The target is the flagellar protein FliS from Lachnospiraceae.

Target sequence: MSMVENQEKTMASNDRQDKLLMETCIKHLIQYAATIKISRGAQGDESIGRLRKIIGEMEAYWNLSDRKGRVEQFDKTLRRAVQTGRTNGVSEEQKIAAVNGLYRYASEMISAQGAEAADRIKEVQSVIRELADGWGMDKE

Starting nanobody (VHH), numbered sequentially along the chain: QLQLVESGGGLVQAGGSLRLSCTASGSTFAMGWFRQGPGKEREFVAVIMRDDSSAYYVDSVKGRFTISRDNAKNTLYLQMNSLKSEDTAVYYCAAGRGISGFLDYWGKGTRVTVSS

Here is the predicted structure of the unmutated complex.
Amino acid sequence: MSMVENQEKTMASNDRQDKLLMETCIKHLIQYAATIKISRGAQGDESIGRLRKIIGEMEAYWNLSDRKGRVEQFDKTLRRAVQTGRTNGVSEEQKIAAVNGLYRYASEMISAQGAEAADRIKEVQSVIRELADGWGMDKE
Amino acid sequence: QLQLVESGGGLVQAGGSLRLSCTASGSTFAMGWFRQGPGKEREFVAVIMRDDSSAYYVDSVKGRFTISRDNAKNTLYLQMNSLKSEDTAVYYCAAGRGISGFLDYWGKGTRVTVSS
């Protein structure tokens, strides 16, 4: 196997690792949003809006799109949660995976520079604070 | 509040190695390295969470740099191998206290110069 093929495989593996981290992060952000929709009703809508926005931005940045986007899955999951009154739980390991994904995204935005990146960093920080408060992570 | 002190910078030949250290005055959740080259904006280098399995790097340093931490000593490390002239920069340590504090604290930096 040539040096070029080895480098291509290494880079493809790293890209797949980042996409998997983002997919996992988004999955748990969706479950969090569904949970606060049920528990807070309309009082959670601002937080849900921030979550929806950042999921769309992460999907676009990492090119995660397939036939149905992550924002469509977000909306579908929230509708189902309202209809059933139920959500899936999120384990401590899953909560950490979500925060790791957000940290990875924010770190990328620091390197990207510019006004749009600065706004994205503030959005990510706001979401991290929301999760820490809602999941009680810093207080345990 | 949280104090971060970097060390380990210096002058090194291209192809050489350096290890940077950053000691925090208390416990942290996330710690990371950033750098600012001459005439450039600050850029992300690497970030690590509570364990080594949650370490992430900028593409330009993957395979050459390794971030690690010793939680008992509140110390962050950056092992830099196969150094290139473009790695010349002031390297900054950054950290957050808890999950809700995202990289709010920054050290004063340590200078790395890679000569050709």

All structures and outcomes here are computed predictions, and none has been checked by experiment.

## Mutant 1: S100W

The S100W mutant will presumably bind far more weakly than the starting design, which remains the baseline. Ser100, in the binder's CDR3, rests against target Arg129 and hydrogen-bonds to target Asp138 through both backbone and side chain. With tryptophan there, the binder has no reliable placement. A large ring probably cannot stand in for a small hydroxyl beside these charged residues.

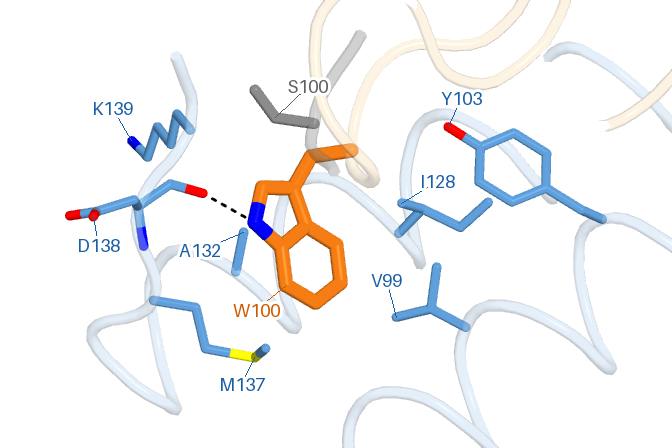
S100W with the old side chain in gray, the new one in orange, and target residues including Ala132, Met137 and Asp138 in blue. The close-ups each come from a single predicted structure, whose polar contacts are dashed; the discussion ignores those that don't recur across predictions.

## Mutant 2: Y56H/G101Y

The interface after Y56H/G101Y is predicted to be about as stable as before, and neither mutation is kept. Binder Tyr56 lies against target Leu21 and Arg104, whereas the smaller histidine reaches only Arg104. Binder Gly101 makes a backbone hydrogen bond to target Tyr103, which the incoming tyrosine merely brushes. Binder Ser54 and Ser100 also lose their contacts with target Asn100 and Arg129, respectively. The contacts don't explain why these losses cost so little.

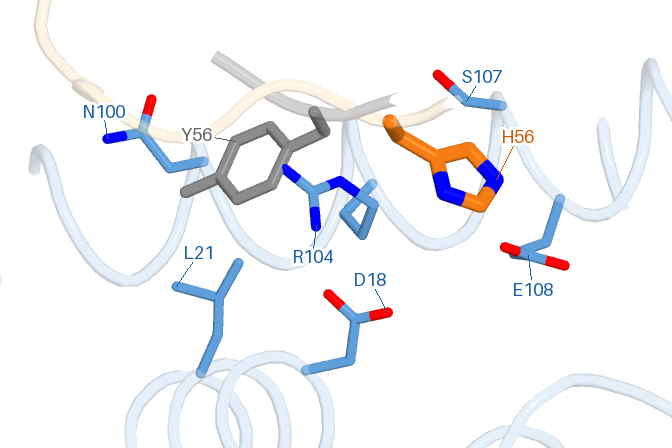
Y56H with target Leu21, Asn100 and Arg104.

## Mutant 3: F29Y/G98I

The expected outcome of F29Y/G98I is a loss of target engagement. In the baseline, the binder's CDR1 residue Phe29 sits on target Val99 and Tyr103, while Gly98 in CDR3 grazes target Tyr103 and Asp138. The mutant's position on the target is uncertain. Isoleucine may crowd the loop or restrict a backbone that glycine left flexible, but the two mutations can't be separated here.

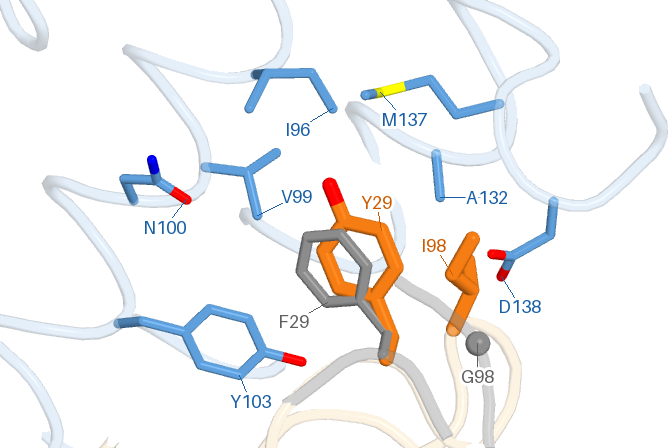
F29Y/G98I overlaid on the baseline pose, with target Val99, Tyr103 and Asp138.

## Mutant 4: A30L/G101I

A30L/G101I is predicted to bind much more weakly than the baseline. Both original binder residues meet target Tyr103, Ala30 by packing and Gly101 through a backbone hydrogen bond. No convincing complex emerges once both are enlarged. Branched hydrophobic side chains may keep the loops from closing around that ring, though either mutation could be responsible.

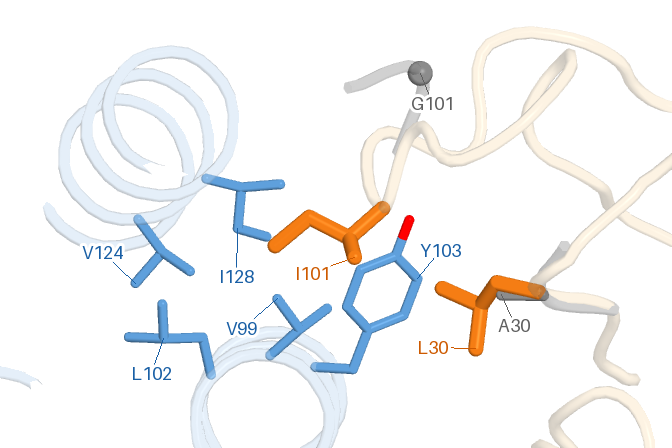
A30L/G101I overlaid on the baseline pose, with target Val99, Leu102 and Tyr103.

## Mutant 5: S54G

The modelled interface is less stable after S54G. Ser54, in the binder's CDR2, hydrogen-bonds to target Asn100, and the glycine mutant has no well-defined binding mode. Glycine removes the hydroxyl and loosens the backbone, so the cost could come from a lost polar contact or a floppier loop.

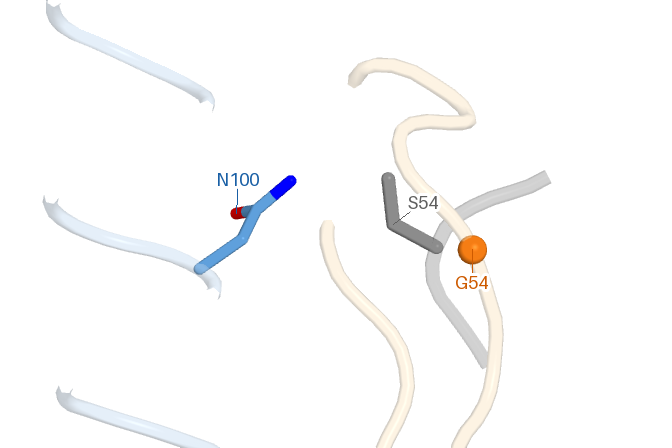
S54G overlaid on the baseline pose, with target Asn100.

## Mutant 6: F29Y/G101N

For F29Y/G101N, the predicted outcome is improved engagement, and this pair becomes the baseline. Binder Tyr29 stays on target Tyr103 but gives up the phenylalanine's contact with target Val99. Binder Asn101 has no steady partner, so the backbone bond from that position disappears. Nearby, binder Ser100 gains a hydrogen bond to target Arg129, while binder Phe102 loses touch with target Ile128.

The new hydrogen bond may help, but the contacts don't fully account for the gain, and neither mutation can claim it alone. Since F29Y is acceptable here, G98I looks the likelier problem in mutant 3.

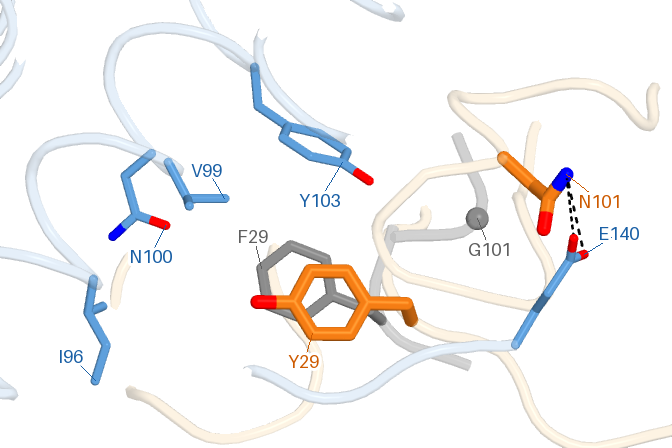
F29Y/G101N with target Val99, Asn100 and Tyr103.

## Mutant 7: L103I

The L103I mutant is expected to bind more weakly than the new baseline. Binder Leu103, late in CDR3, leans on target Ile110, whereas isoleucine leaves that residue and only skims target Gln125. The salt bridge from binder Arg50 to target Asp138 also goes, as do the hydrogen bonds from binder Ser54 and Tyr56 to target Asn100. Moving the side-chain branch closer to the backbone may shift how the whole binder sits.

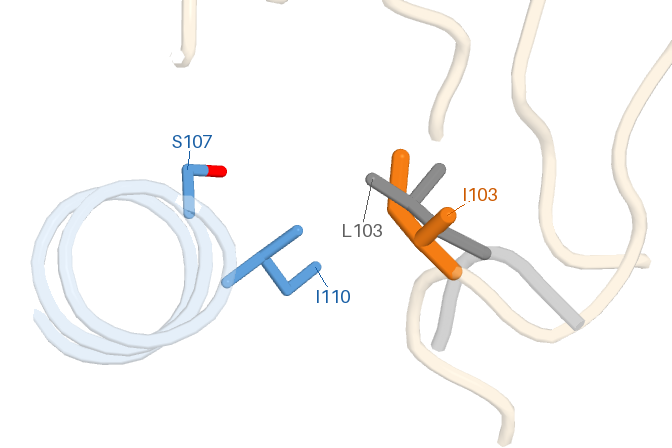
L103I with target Ser107 and Ile110.

## Mutant 8: I99V

After I99V the interface is predicted to be more stable, and the mutation joins the baseline. Like isoleucine, valine at this CDR3 position touches target Val99 and Met137 and makes a backbone hydrogen bond to target Tyr103. It adds packing against target Ala132 and a backbone bond to target Asp138.

Next door, binder Ser100 recovers its backbone and side-chain bonds to target Asp138 while giving up its bond to Arg129, and binder Arg50 loses its salt bridge to that same aspartate. The shorter side chain seems to let the loop settle better into this hydrophobic patch.

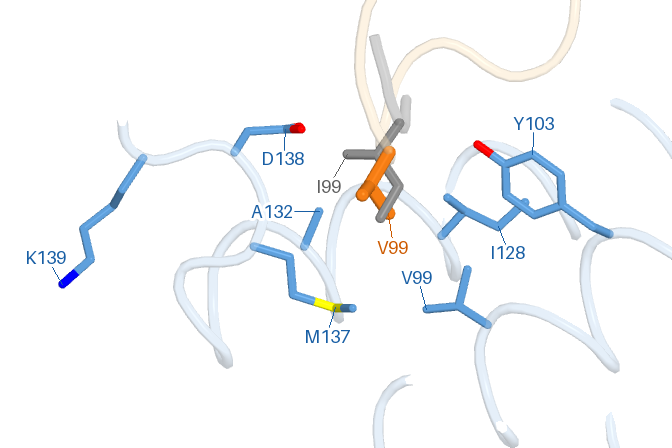
I99V with target Val99, Tyr103, Ala132, Met137 and Asp138.

## Mutant 9: A55K/V99I

The computed result of A55K/V99I is poorer engagement. Binder position 55 makes no lasting target contact as either alanine or lysine. Restoring binder Ile99 removes the packing on target Ala132 and the bonds from binder residues 99 and 100 to target Asp138, although binder Phe102 gains a backbone bond to target Gln125. This largely reverses mutant 8, which points to V99I without clearing the lysine.

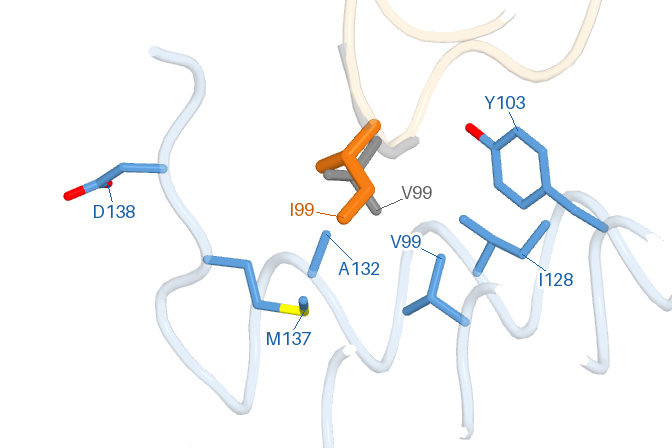
V99I with target Ala132, Met137 and Asp138.

## Mutant 10: M49L/V99I

M49L/V99I will presumably bind far more weakly than the baseline. Binder Leu49 lies against target Asn100 and Tyr103 just as methionine does, and this time binder Ile99 keeps all of valine's contacts. Binder Asp59 even moves away from the like-charged target Asp15, so the contacts don't explain the drop. Flexible methionine might fit that surface better than leucine, but M49L isn't tested alone.

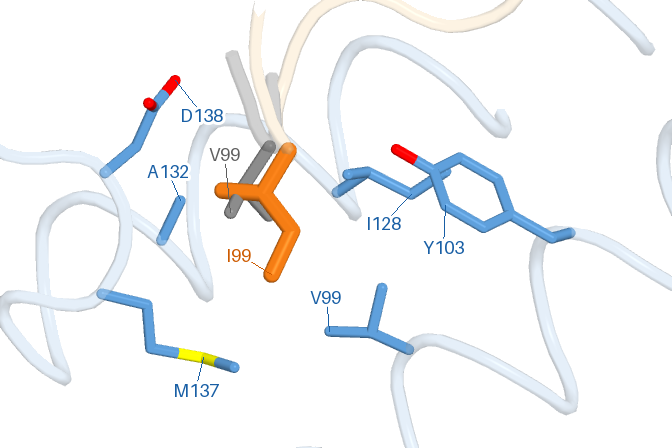
V99I with target Val99, Tyr103 and Met137.

## Mutant 11: Y56W/V99K

The interface after Y56W/V99K is modelled as far less stable. Binder Trp56 still meets target Asn100 and Arg104, but lacks the baseline tyrosine's hydrogen bond to Asn100 and its contact with target Leu21. Binder Lys99 keeps the backbone bonds and touches target Met137, yet loses target Val99 and Ala132. A charge is probably a poor match for that nonpolar patch, though both mutations may contribute.

Elsewhere, binder Lys62 approaches the like-charged target Arg104, and binder Trp106 leaves target Ile110. New hydrogen bonds from binder Tyr29 to target Asn100 and from binder Gly98 to target Tyr103 apparently don't compensate.

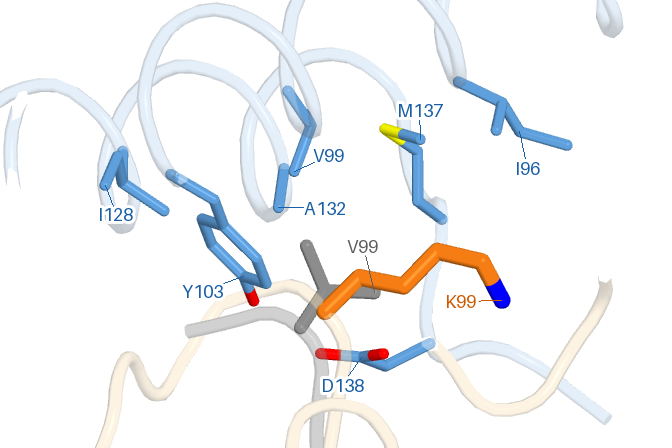
V99K with target Val99, Ala132 and Met137.

## Mutant 12: A30S/L103S

The predicted outcome of A30S/L103S is a large loss of engagement. In the baseline, binder Ala30 sits against target Tyr103 and binder Leu103 lightly touches target Ile110. The double serine mutant can't be placed with confidence. Each mutation puts a hydroxyl where a nonpolar group met the target, which may carry a desolvation cost, but their shares are unknown.

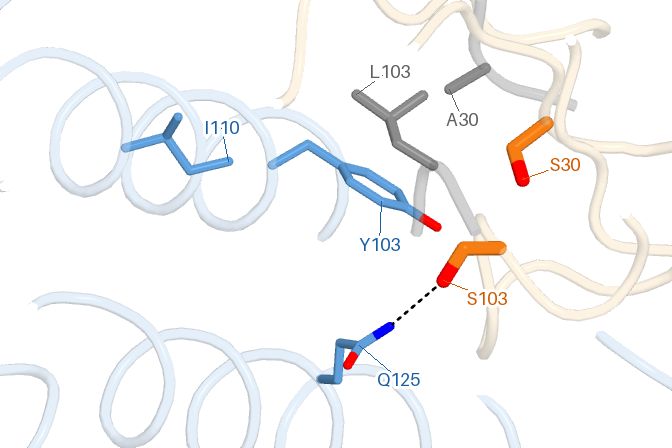
A30S/L103S with target Tyr103, Ile110 and Gln125.

## Mutant 13: G98T/N101G

G98T/N101G is expected to bind more strongly than the baseline, and both mutations are carried forward. Binder Thr98 packs against target Asp138, which glycine only grazed. Binder position 101 returns to glycine, giving up a faint touch on target Tyr103. Meanwhile, binder Tyr29 picks up target Val99, and binder Phe102 gains a backbone hydrogen bond to target Tyr103.

One reading is that threonine supplies a compact, partly polar surface beside the aspartate while glycine lets the loop adjust. The gain belongs to the pair, since neither is tested alone.

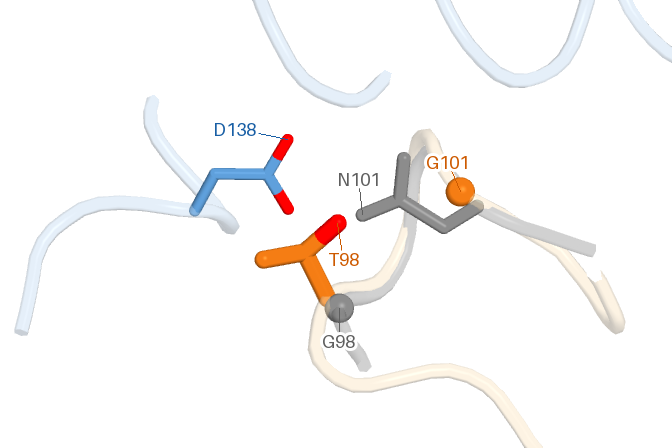
G98T/N101G with target Asp138.

## Mutant 14: T98I/F102Y

After T98I/F102Y, the predicted interface is much less stable, with no dependable binding geometry. Binder Phe102 normally nestles among target Tyr103, Ala106, Ile110, Gln125 and Ile128, a largely nonpolar pocket that may have no room for a hydroxyl. At binder position 98, isoleucine would put a purely hydrophobic group beside target Asp138. It also appeared in unfavorable mutant 3, though again with a second mutation.

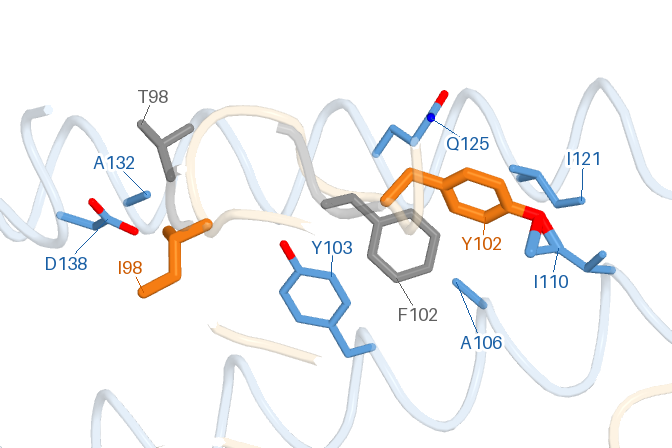
T98I/F102Y with target Tyr103, Ala106, Ile110, Gln125 and Asp138.

## Mutant 15: V99H/S100F

The expected result of V99H/S100F is a steep loss of engagement. Binder Val99 covers target Val99, Ala132 and Met137, and together with binder Ser100 it holds target Asp138 through hydrogen bonds. With rings at both positions, no clear docking arrangement emerges. Crowding is a reasonable guess, in line with S100W.

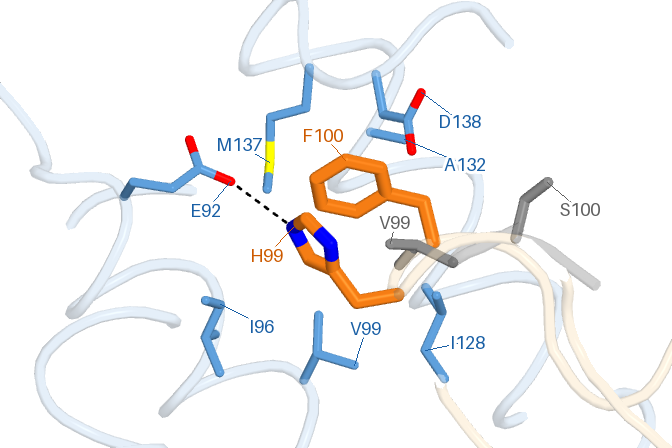
V99H/S100F with target Val99, Ala132, Met137 and Asp138.

## Mutant 16: V99D/S100Y

V99D/S100Y is predicted to bind far more weakly than the baseline, and its placement is too uncertain to read contacts from. Binder Asp99 would bring a negative charge into valine's hydrophobic patch, close to target Asp138. Binder Tyr100 has a hydroxyl, but probably holds it too far out to replace serine's. Either change could be enough.

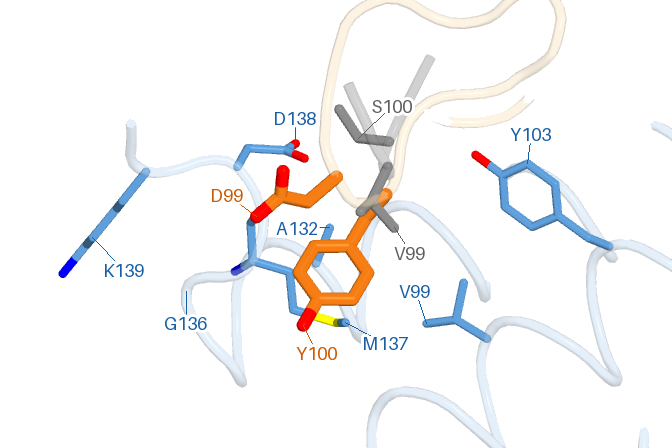
V99D/S100Y overlaid on the baseline pose, with target Val99, Met137 and Asp138.

## Mutant 17: S100R/F102D

The computed interface is far less stable after S100R/F102D, and the binder finds no settled position. Arginine would swap binder Ser100's compact hydrogen bonding for a long cation, which might suit target Asp138 but would also neighbor target Arg129. Aspartate would replace binder Phe102's ring with a charge in a mostly hydrophobic pocket. Both are plausible causes.

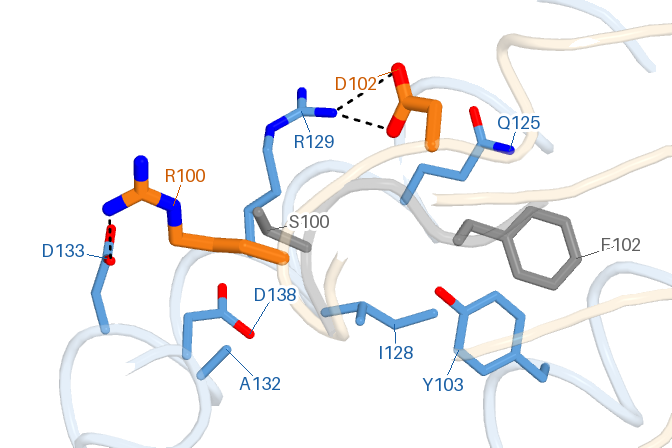
S100R/F102D with target Tyr103, Ile128, Arg129 and Asp138.

## Mutant 18: D51W/S54R

For D51W/S54R, the predicted outcome is a large loss of engagement. Binder Asp51 rests on target Ile96, whereas tryptophan leaves it and only brushes target Met137. Binder position 54 has marginal contact with target Asn100 as either serine or arginine. CDR2 gains bulk and positive charge with no substantial new contact, though these modest contact changes don't explain the size of the drop.

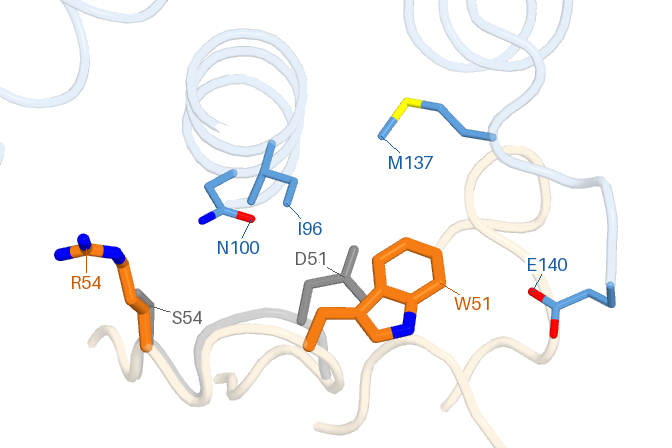
D51W/S54R with target Ile96, Asn100 and Met137.

## The best design and what the target wants

The best design is mutant 13, which differs from the start by F29Y/G98T/I99V. It is predicted to bind far better than the starting nanobody, with a confidently modelled interface.

Final sequence: QLQLVESGGGLVQAGGSLRLSCTASGSTYAMGWFRQGPGKEREFVAVIMRDDSSAYYVDSVKGRFTISRDNAKNTLYLQMNSLKSEDTAVYYCAAGRTVSGFLDYWGKGTRVTVSS

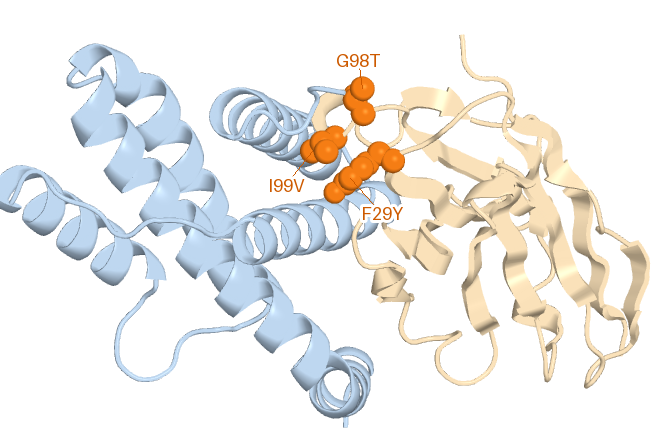
The whole final complex, with the target in pale blue, the binder in pale orange and the side chains that differ from the start as orange spheres.

The predictions favor a closely fitting CDR3. Binder position 99 prefers a compact hydrophobe, valine over isoleucine, against target Val99, Ala132 and Met137. Position 100 suits a small hydrogen-bonding serine beside target Asp138, and position 102 suits phenylalanine in the pocket around target Ala106, Ile110 and Ile128. Binder Thr98 and Gly101 are favored as a pair, and leucine beats isoleucine at binder position 103.

Outside that loop, the favored design surrounds target Tyr103 with binder Tyr29, Ala30 and Met49: a ring, a small nonpolar group and a flexible hydrophobe. Binder Asp52 and Tyr56 hydrogen-bond to target Asn100, and the tyrosine also covers target Leu21 and Arg104. The binder's framework aromatics Phe34, Phe44 and Trp106 line the target helix around Ser107 and Ile110, though they are never varied.

The predictions argue against bulky or charged residues at binder positions 99 and 100, added polarity at 102, glycine at 54 and large side chains at 51 and 54 together. Much of that evidence comes from double mutants, so the firmest predicted preferences are the ones tested singly: binder Ser54, Val99, Ser100 and Leu103.